The target is a DUF1858 domain-containing protein from Salipaludibacillus: MKEISLKTSILELCTAHPDLINIMRDIGFVNITKPGMIQSAGRIMTISKGCRAMGFSVEKVSKQLEQQGFKLTD

The starting binder was an antibody Fv: VH: QVQLVQSGAEVKKPGASVKVSCKASGYTFTDYWIHWVRQAPGQGLEWMGNIDPKKGETNYAEKFKNRVTMTRDTSISTAYMELSRLRSDDTAVYYCARLTDTGGLGYWGQGTLVTVSS VL: DIVMTQSPLSLPVTPGEPASISCRSSQNTLEVQFFGSNEWYLQKPGQSPQLLIYKNSERASGVPDRFSGSGSGTDFTLKISRVEAEDVGVYYCFQVGGLPKTFGQGTKVEIK

Folding the sequences together gives this model.
């Protein structure tokens, strides 16, 4: 399992783990694949901000990430 | 089968409080936020806030944040919305709602009419 | 707060004709750009709202393909390719991906 944090920027996460881009889109962060989005807004956005903004349960997102080989450490 | 069943209609006087309940069934209650939306007679939908039943964390629309309290009781899979210092313009149908697994508020309670009159 | 402005607010239609409703967000913050998406709801007379469109353009389960959503960022459109009598009611856009979440004012669709 690759460990990731709710509080790491989307830019850092997707730079370290490019396969997270499509995983996060499928979870419901649909704008992540727009050209330039990760390099601009992704600098300050995080999974935790996304869960709050979208009304996603962190526990449900954690289960979806685990199914794809990622463990949330926080 | 997901269901959200709300408490019955209420009549209140100005200055009172009301507490509307929303009992969830057919799914794991703590996995989904519960949203509260109201609709005054002849008016549009108005988002009031939501609650994460797992942590109890809330977000309130600015208009309501000094008068609304959203809570839950996970042992009976029930969310609550309490609105205090009621005014006549708080007369509305109050709904609870939950996201589908793919997104969007696809599950709605039946609505609770709260009438505030002197 | 984000204001969602719908146009038109009243839309009398003839059955079989197309209809189009627009919705515009008042803000385009980085949070809205990154997380924001639009949803469309129909409230038929006497009923709770029902979800039509989520993620800007995805039809909810059971929604006929005459309904389509489009747009991104701050401008969103709902189209009904051929209005049917059962489509009457009030249509609301709803911006998710920011706080507080907000509905548009509603567009009343009715048969003329």
């Amino acid at each position: 399992m690759k460990e990731i944090s709710l509080k790491t920027s989307i830019l850092e996460l997707c730079t370290a783990h490019p396969d997270l881009i499509n995983i996060m889109r499928d979870i419901g962060f649909v704008n992540i694949t727009k050209p330039g989005m990760i390099q601009s807004a992704g600098r300050i956005m995080t999974i935790s901000k996304g869960c709050r903004a979208m009304g996603f349960s962190v526990e449900k997102v954690s289960k979806q990430l685990e199914q794809q080989g990622f463990k949330l450490t926080d | 089968q997901v269901q959200l069943v709300q408490s019955g209609a209420e009549v209140k006087k100005p200055g009172a409080s009301v507490k509307v309940s929303c009992k969830a069934s057919g799914y794991t209650f703590t996995d989904y936020w519960i949203h509260w939306v109201r609709q005054a007679p002849g008016q549009g939908l108005e988002w009031m806030g939501n609650i994460d039943p797992k942590k109890g964390e809330t977000n309130y629309a600015e208009k309501f944040k000094n008068r609304v309290t959203m809570t839950r009781d996970t042992s009976i899979s029930t969310a609550y919305m309490e609105l205090s210092r009621l005014r006549s313009d708080d007369t509305a149908v109050y709904y609870c709602a939950r996201l589908t697994d793919t997104g969007g508020l696809g599950y709605w309670g039946q609505g609770t009419l709260v009438t505030v009159s002197s | 707060d984000i204001v969602m402005t719908q146009s038109p607010l009243s839309l009398p239609v003839t059955p079989g004709e197309p209809a189009s409703i627009s919705c515009r967000s008042s803000q385009n913050t980085l949070e809205v750009q990154f997380f924001g998406s639009n949803e469309w709801y129909l409230q038929k007379p006497g009923q709770s709202p029902q979800l039509l469109i989520y993620k800007n353009s995805e039809r909810a389960s059971g929604v006929p393909d005459r309904f389509s959503g489009s747009g991104s960022g701050t401008d969103f459109t709902l189209k009904i390719s051929r209005v049917e009598a059962e489509d009457v009611g009030v249509y609301y856009c709803f911006q998710v991906g920011g706080l507080p979440k907000t509905f548009g004012q509603g567009t009343k669709v009715e048969i003329k």

Every structure and binding effect described here was computed, not measured. H: and L: mark the antibody's heavy and light chains, and target residues have no prefix. Numbering is sequential along each chain.

At the site, CDR-L1 laid L:Phe34 and L:Phe35 on a largely hydrophobic patch that included Ile10, Phe29, Met37, Ala41 and Met45, while its backbone hydrogen-bonded to Asn31. The heavy chain covered Gly55 and Phe56 and formed salt bridges with Glu59, Lys60 and Lys63.

The first mutant, H:Y32V/H:L99R, replaced a CDR-H1 tyrosine lying against Lys60 and a CDR-H3 leucine lying against Phe56. It scored below the starting design. The valine found no stable contact and the arginine only grazed Midway's Met54 neighbour of Gly55, so lost packing may have mattered in this setting, though neither edit could be blamed alone.

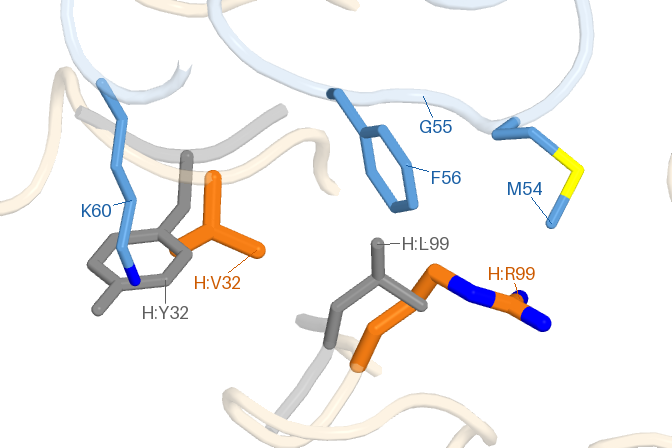
H:Y32V/H:L99R near Met54, Phe56 and Lys60, with old side chains gray, new ones orange and target residues blue. These views use one predicted model apiece and draw its polar contacts as dashes; some don't hold up in repeat predictions, and the text doesn't count them.

H:T100I/L:P100T changed residues in CDR-H3 and CDR-L3 that had no lasting contact with the target. By the model, this mutant was more likely to bind, and it became the best design so far. Neither new residue engaged the target, and L:Gln33 lost its packing against Met37, so the contacts did not explain the gain.

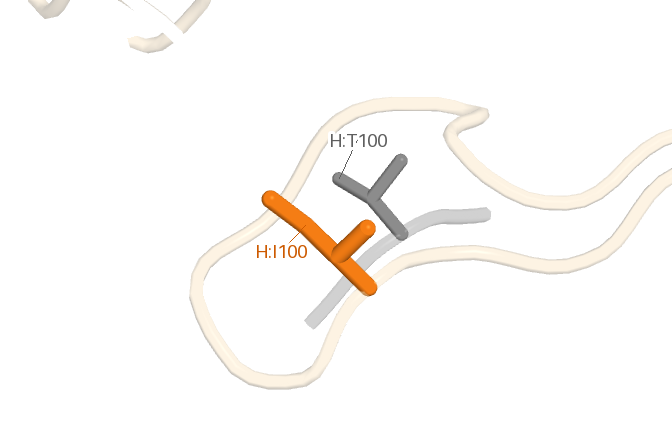
H:T100I, with no target residue close enough to draw.

In CDR-L1, L:T29L/L:L30E replaced a threonine without a stable partner and a leucine that brushed Ala41, Ile44 and Met45. The pair was expected to reduce affinity and was dropped. L:Leu29 grazed Asn31, L:Glu30 formed a salt bridge with Lys34, and L:Phe34 gained backbone hydrogen bonds. However, L:Phe35 lost Lys49 and L:Val96 lost Met54, suggesting a shift that cost more than the new bonds repaid.

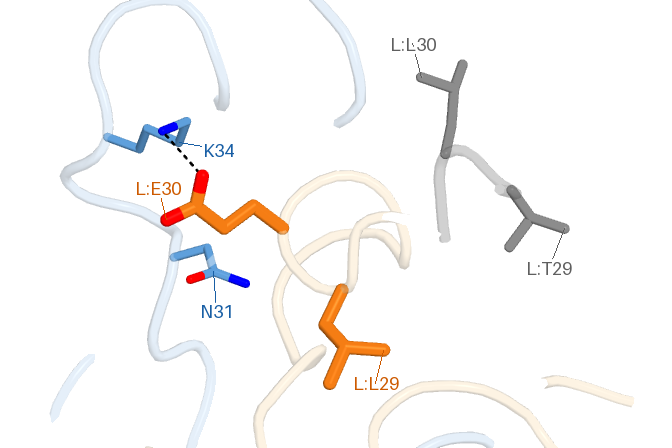
L:T29L/L:L30E near Asn31 and Lys34, with the old binder laid onto the new pose.

L:S37R/L:V96I altered a CDR-L1 serine lightly touching Val30 and Met54, and a CDR-L3 valine resting on Met54. The mutant scored below the best design so far. The arginine hydrogen-bonded to the Gly28 backbone and packed against Val30 and Met54, while the isoleucine kept Met54. Added bulk, or a charge beside hydrophobic groups, may have outweighed the extra contacts.

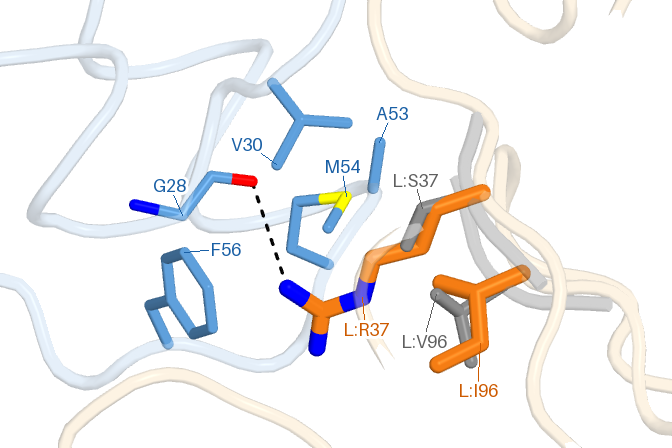
L:S37R/L:V96I with Gly28, Val30 and Met54.

L:L30F put an aromatic ring in place of the leucine skimming Ala41, Ile44 and Met45. Predicted affinity fell sharply. The phenylalanine packed only against Ala41, although L:Gln33 picked up Met37 and L:Phe34 picked up Ile32. A rigid ring may fit this edge of the patch less well than leucine.

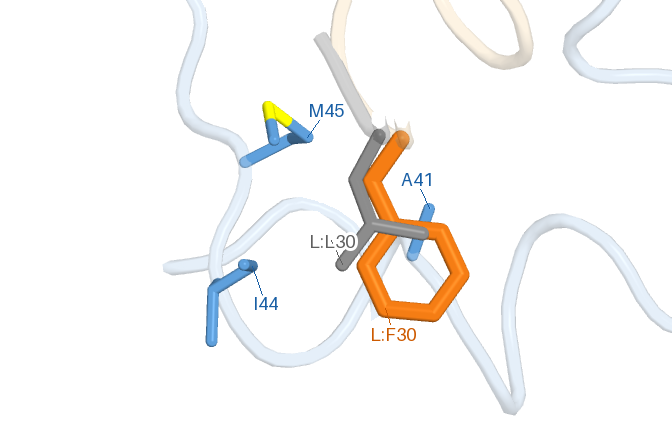
L:L30F beside Ala41, Ile44 and Met45.

L:F34L changed the CDR-L1 residue that sat against Ile10, Met37, Ala41, Gly42 and Met45 and bonded through its backbone to Asn31. The model rated this mutant far less likely to bind. Leucine reached Ile32 but lost Ile10, Gly42 and the hydrogen bond. Hydrophobicity alone was apparently insufficient, and the pocket seemed to need phenylalanine's size and flat shape.

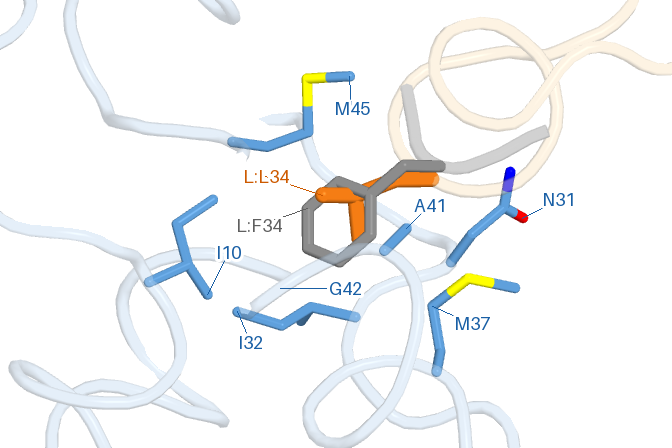
L:F34L among Ile10, Ile32, Met37, Ala41 and Met45.

H:N59T/L:F34G exchanged the same phenylalanine along with a CDR-H2 asparagine that hydrogen-bonded to Arg52. It scored far below the best design so far, and the complex could not be modelled reliably. Glycine would leave the pocket empty and loosen the loop, a plausible cause, though the heavy-chain edit may have contributed.

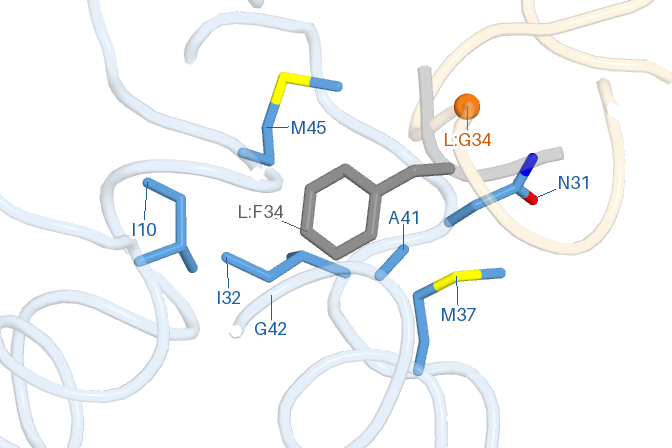
L:F34G with Ile10, Met37, Ala41 and Met45.

In CDR-L3, L:G98V added a side chain to a glycine that just reached Ala53. Expected affinity was essentially unchanged, and the edit was not kept. A hydrogen bond formed between the valine and Ala53 backbones, and L:Gln33 regained Met37, apparently without net benefit.

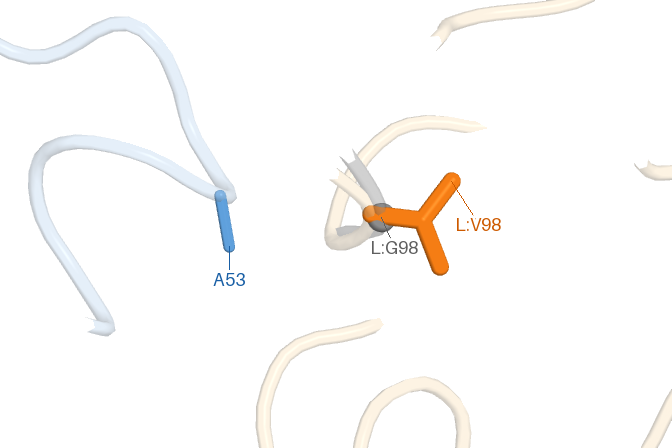
L:G98V next to Ala53.

L:E31D/L:G98R paired another replacement of that glycine with the shortening of a CDR-L1 glutamate packed against Met45. Binding became less likely, by the model. The aspartate kept only slight contact with Met45, and the arginine merely brushed Ala53. The shorter side chain may have surrendered packing that the arginine did nothing to replace.

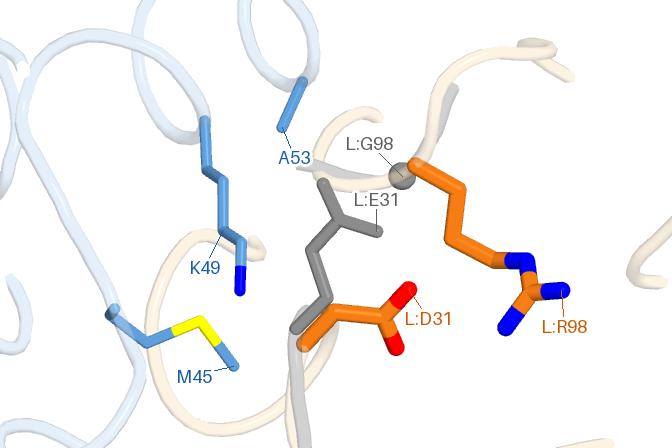
L:E31D/L:G98R near Met45, Lys49 and Ala53.

H:L99R, now alone, replaced the CDR-H3 leucine on Phe56. It was expected to enhance affinity and was carried forward. The arginine retained Phe56 and hydrogen-bonded to the Met54 backbone, while H:Thr102 gained packing against Ile27 and a hydrogen bond to Gln64. Arginine probably suited this spot because its long stem can pack while its tip donates hydrogen bonds. It had made neither interaction in the first mutant, where the surrounding sequence differed.

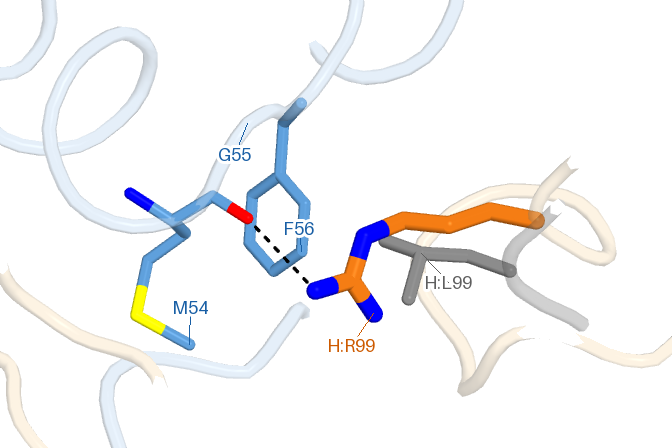
H:L99R with Met54, Gly55 and Phe56.

H:Y32V/H:H35E changed two CDR-H1 residues: the tyrosine, now both packed and hydrogen-bonded to Lys60, and a histidine with no stable target contact. This mutant scored above the best design so far and took its place. The valine only grazed Ser57 and Lys60, and the glutamate Gly55, leaving the gain unexplained by target contacts. H:Glu35 might have balanced the charge of H:Arg99, but neither edit was tested alone.

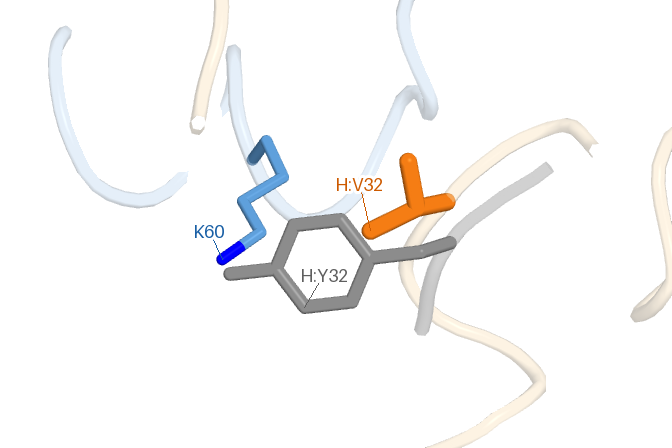
H:Y32V beside Lys60.

H:V32M/L:F34Y replaced that lightly touching valine and added a hydroxyl to the ring lying on Ile10, Met37, Ala41, Gly42 and Met45. A large loss of affinity was predicted. No dependable arrangement of the complex emerged, so a poorly tolerated hydroxyl in the hydrophobic pocket was only a possible explanation.

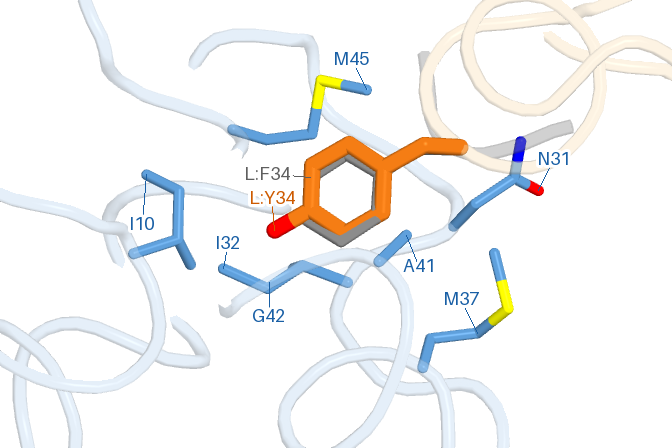
L:F34Y with Ile10, Asn31, Met37 and Met45.

H:T58L/L:F34Y combined the same pocket edit with a change to a CDR-H2 threonine that brushed Arg52. It too scored far below the best design so far. The leucine's backbone hydrogen-bonded to Arg52, and the tyrosine kept phenylalanine's packing partners. Both tyrosine mutants fared badly, which pointed to the cost of burying a polar group, although each carried a second edit.

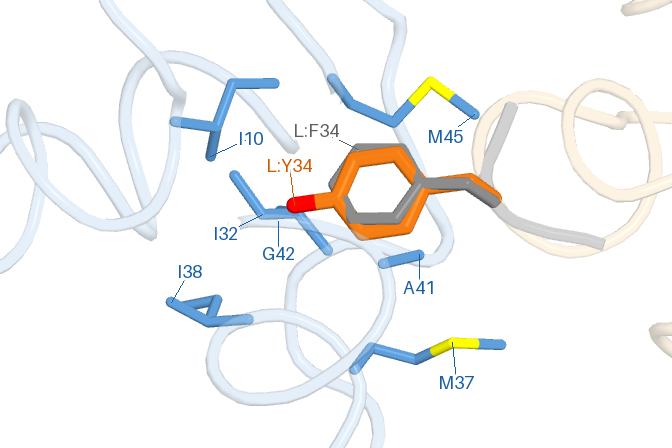
L:F34Y among Ile10, Met37, Ile38, Ala41 and Met45.

H:T102M/L:S37V altered the CDR-L1 serine near Val30 and Met54, and a CDR-H3 threonine that packed against Ile27 and Phe56 and hydrogen-bonded to Gln64 and the Ile27 backbone. The mutant was about as likely to bind, by the model, and was not adopted. Methionine lay against Ile27, Phe56, Lys60 and Val61, and valine against Met54. This packing may just have offset the lost hydrogen bonds and the loosening of H:Arg99 from Phe56 and L:Leu30 from Met45.

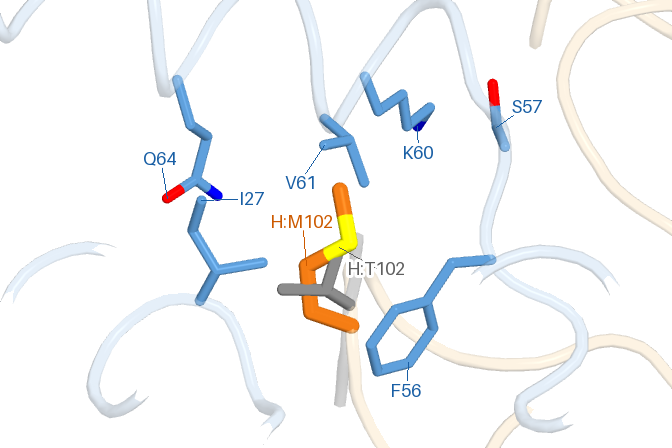
H:T102M near Ile27, Phe56, Lys60, Val61 and Gln64.

H:W33Y/H:K54S replaced a CDR-H1 tryptophan that covered Arg52, Gly55, Phe56 and Ser57 and bonded to the Phe56 backbone, plus a CDR-H2 lysine salt-bridged to Glu59. The pair was expected to reduce affinity. Tyrosine held only Gly55 and Phe56, and serine made no lasting contact. The smaller ring, the missing charge pair or both were probably responsible.

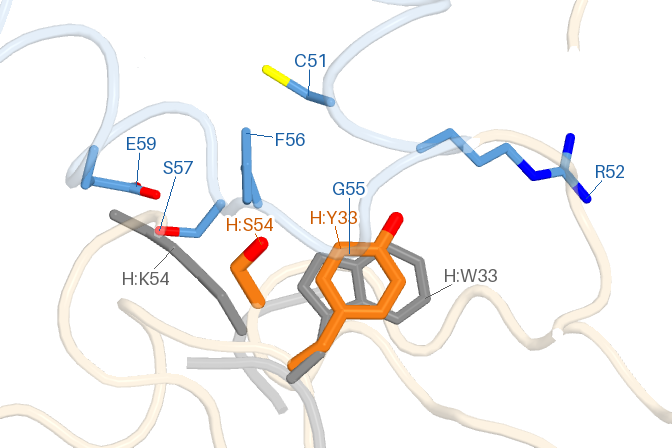
H:W33Y/H:K54S with Arg52, Gly55, Phe56, Ser57 and Glu59.

The best design overall carried H:Y32V/H:H35E/H:L99R/H:T100I/L:P100T and scored far above the start, with a confidently predicted interface: VH: QVQLVQSGAEVKKPGASVKVSCKASGYTFTDVWIEWVRQAPGQGLEWMGNIDPKKGETNYAEKFKNRVTMTRDTSISTAYMELSRLRSDDTAVYYCARRIDTGGLGYWGQGTLVTVSS VL: DIVMTQSPLSLPVTPGEPASISCRSSQNTLEVQFFGSNEWYLQKPGQSPQLLIYKNSERASGVPDRFSGSGSGTDFTLKISRVEAEDVGVYYCFQVGGLTKTFGQGTKVEIK

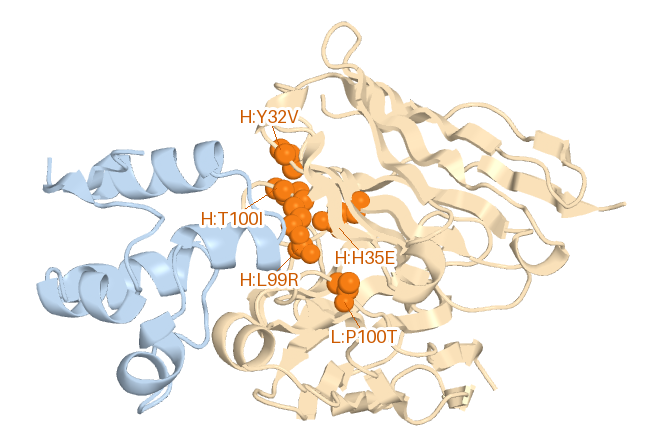
The final complex, with the target pale blue, the binder pale orange and the changed side chains as orange spheres.

For this target, the predictions favor a closely fitted CDR-L1 on the hydrophobic patch: phenylalanine at L:34 above all, leucine at L:30, and backbone hydrogen bonds to Asn31. L:Phe35 shares that patch but was never varied. Around Phe56, they favor an arginine at H:99 that can both pack and reach the Met54 backbone, along with the broad ring of H:Trp33. Opposite charges complete the modelled interface, with H:Lys54 meeting Glu59, H:Glu57 meeting Arg52 and H:Asp101 meeting Lys60. H:T100I/L:P100T and H:Y32V/H:H35E are supported only as pairs.

The predictions argue against smaller or more polar residues at L:34 and an aromatic ring at L:30. Less certainly, since those edits came in pairs, they disfavor charges at L:30 and L:37. They favor preserving the existing fit over simply adding contacts.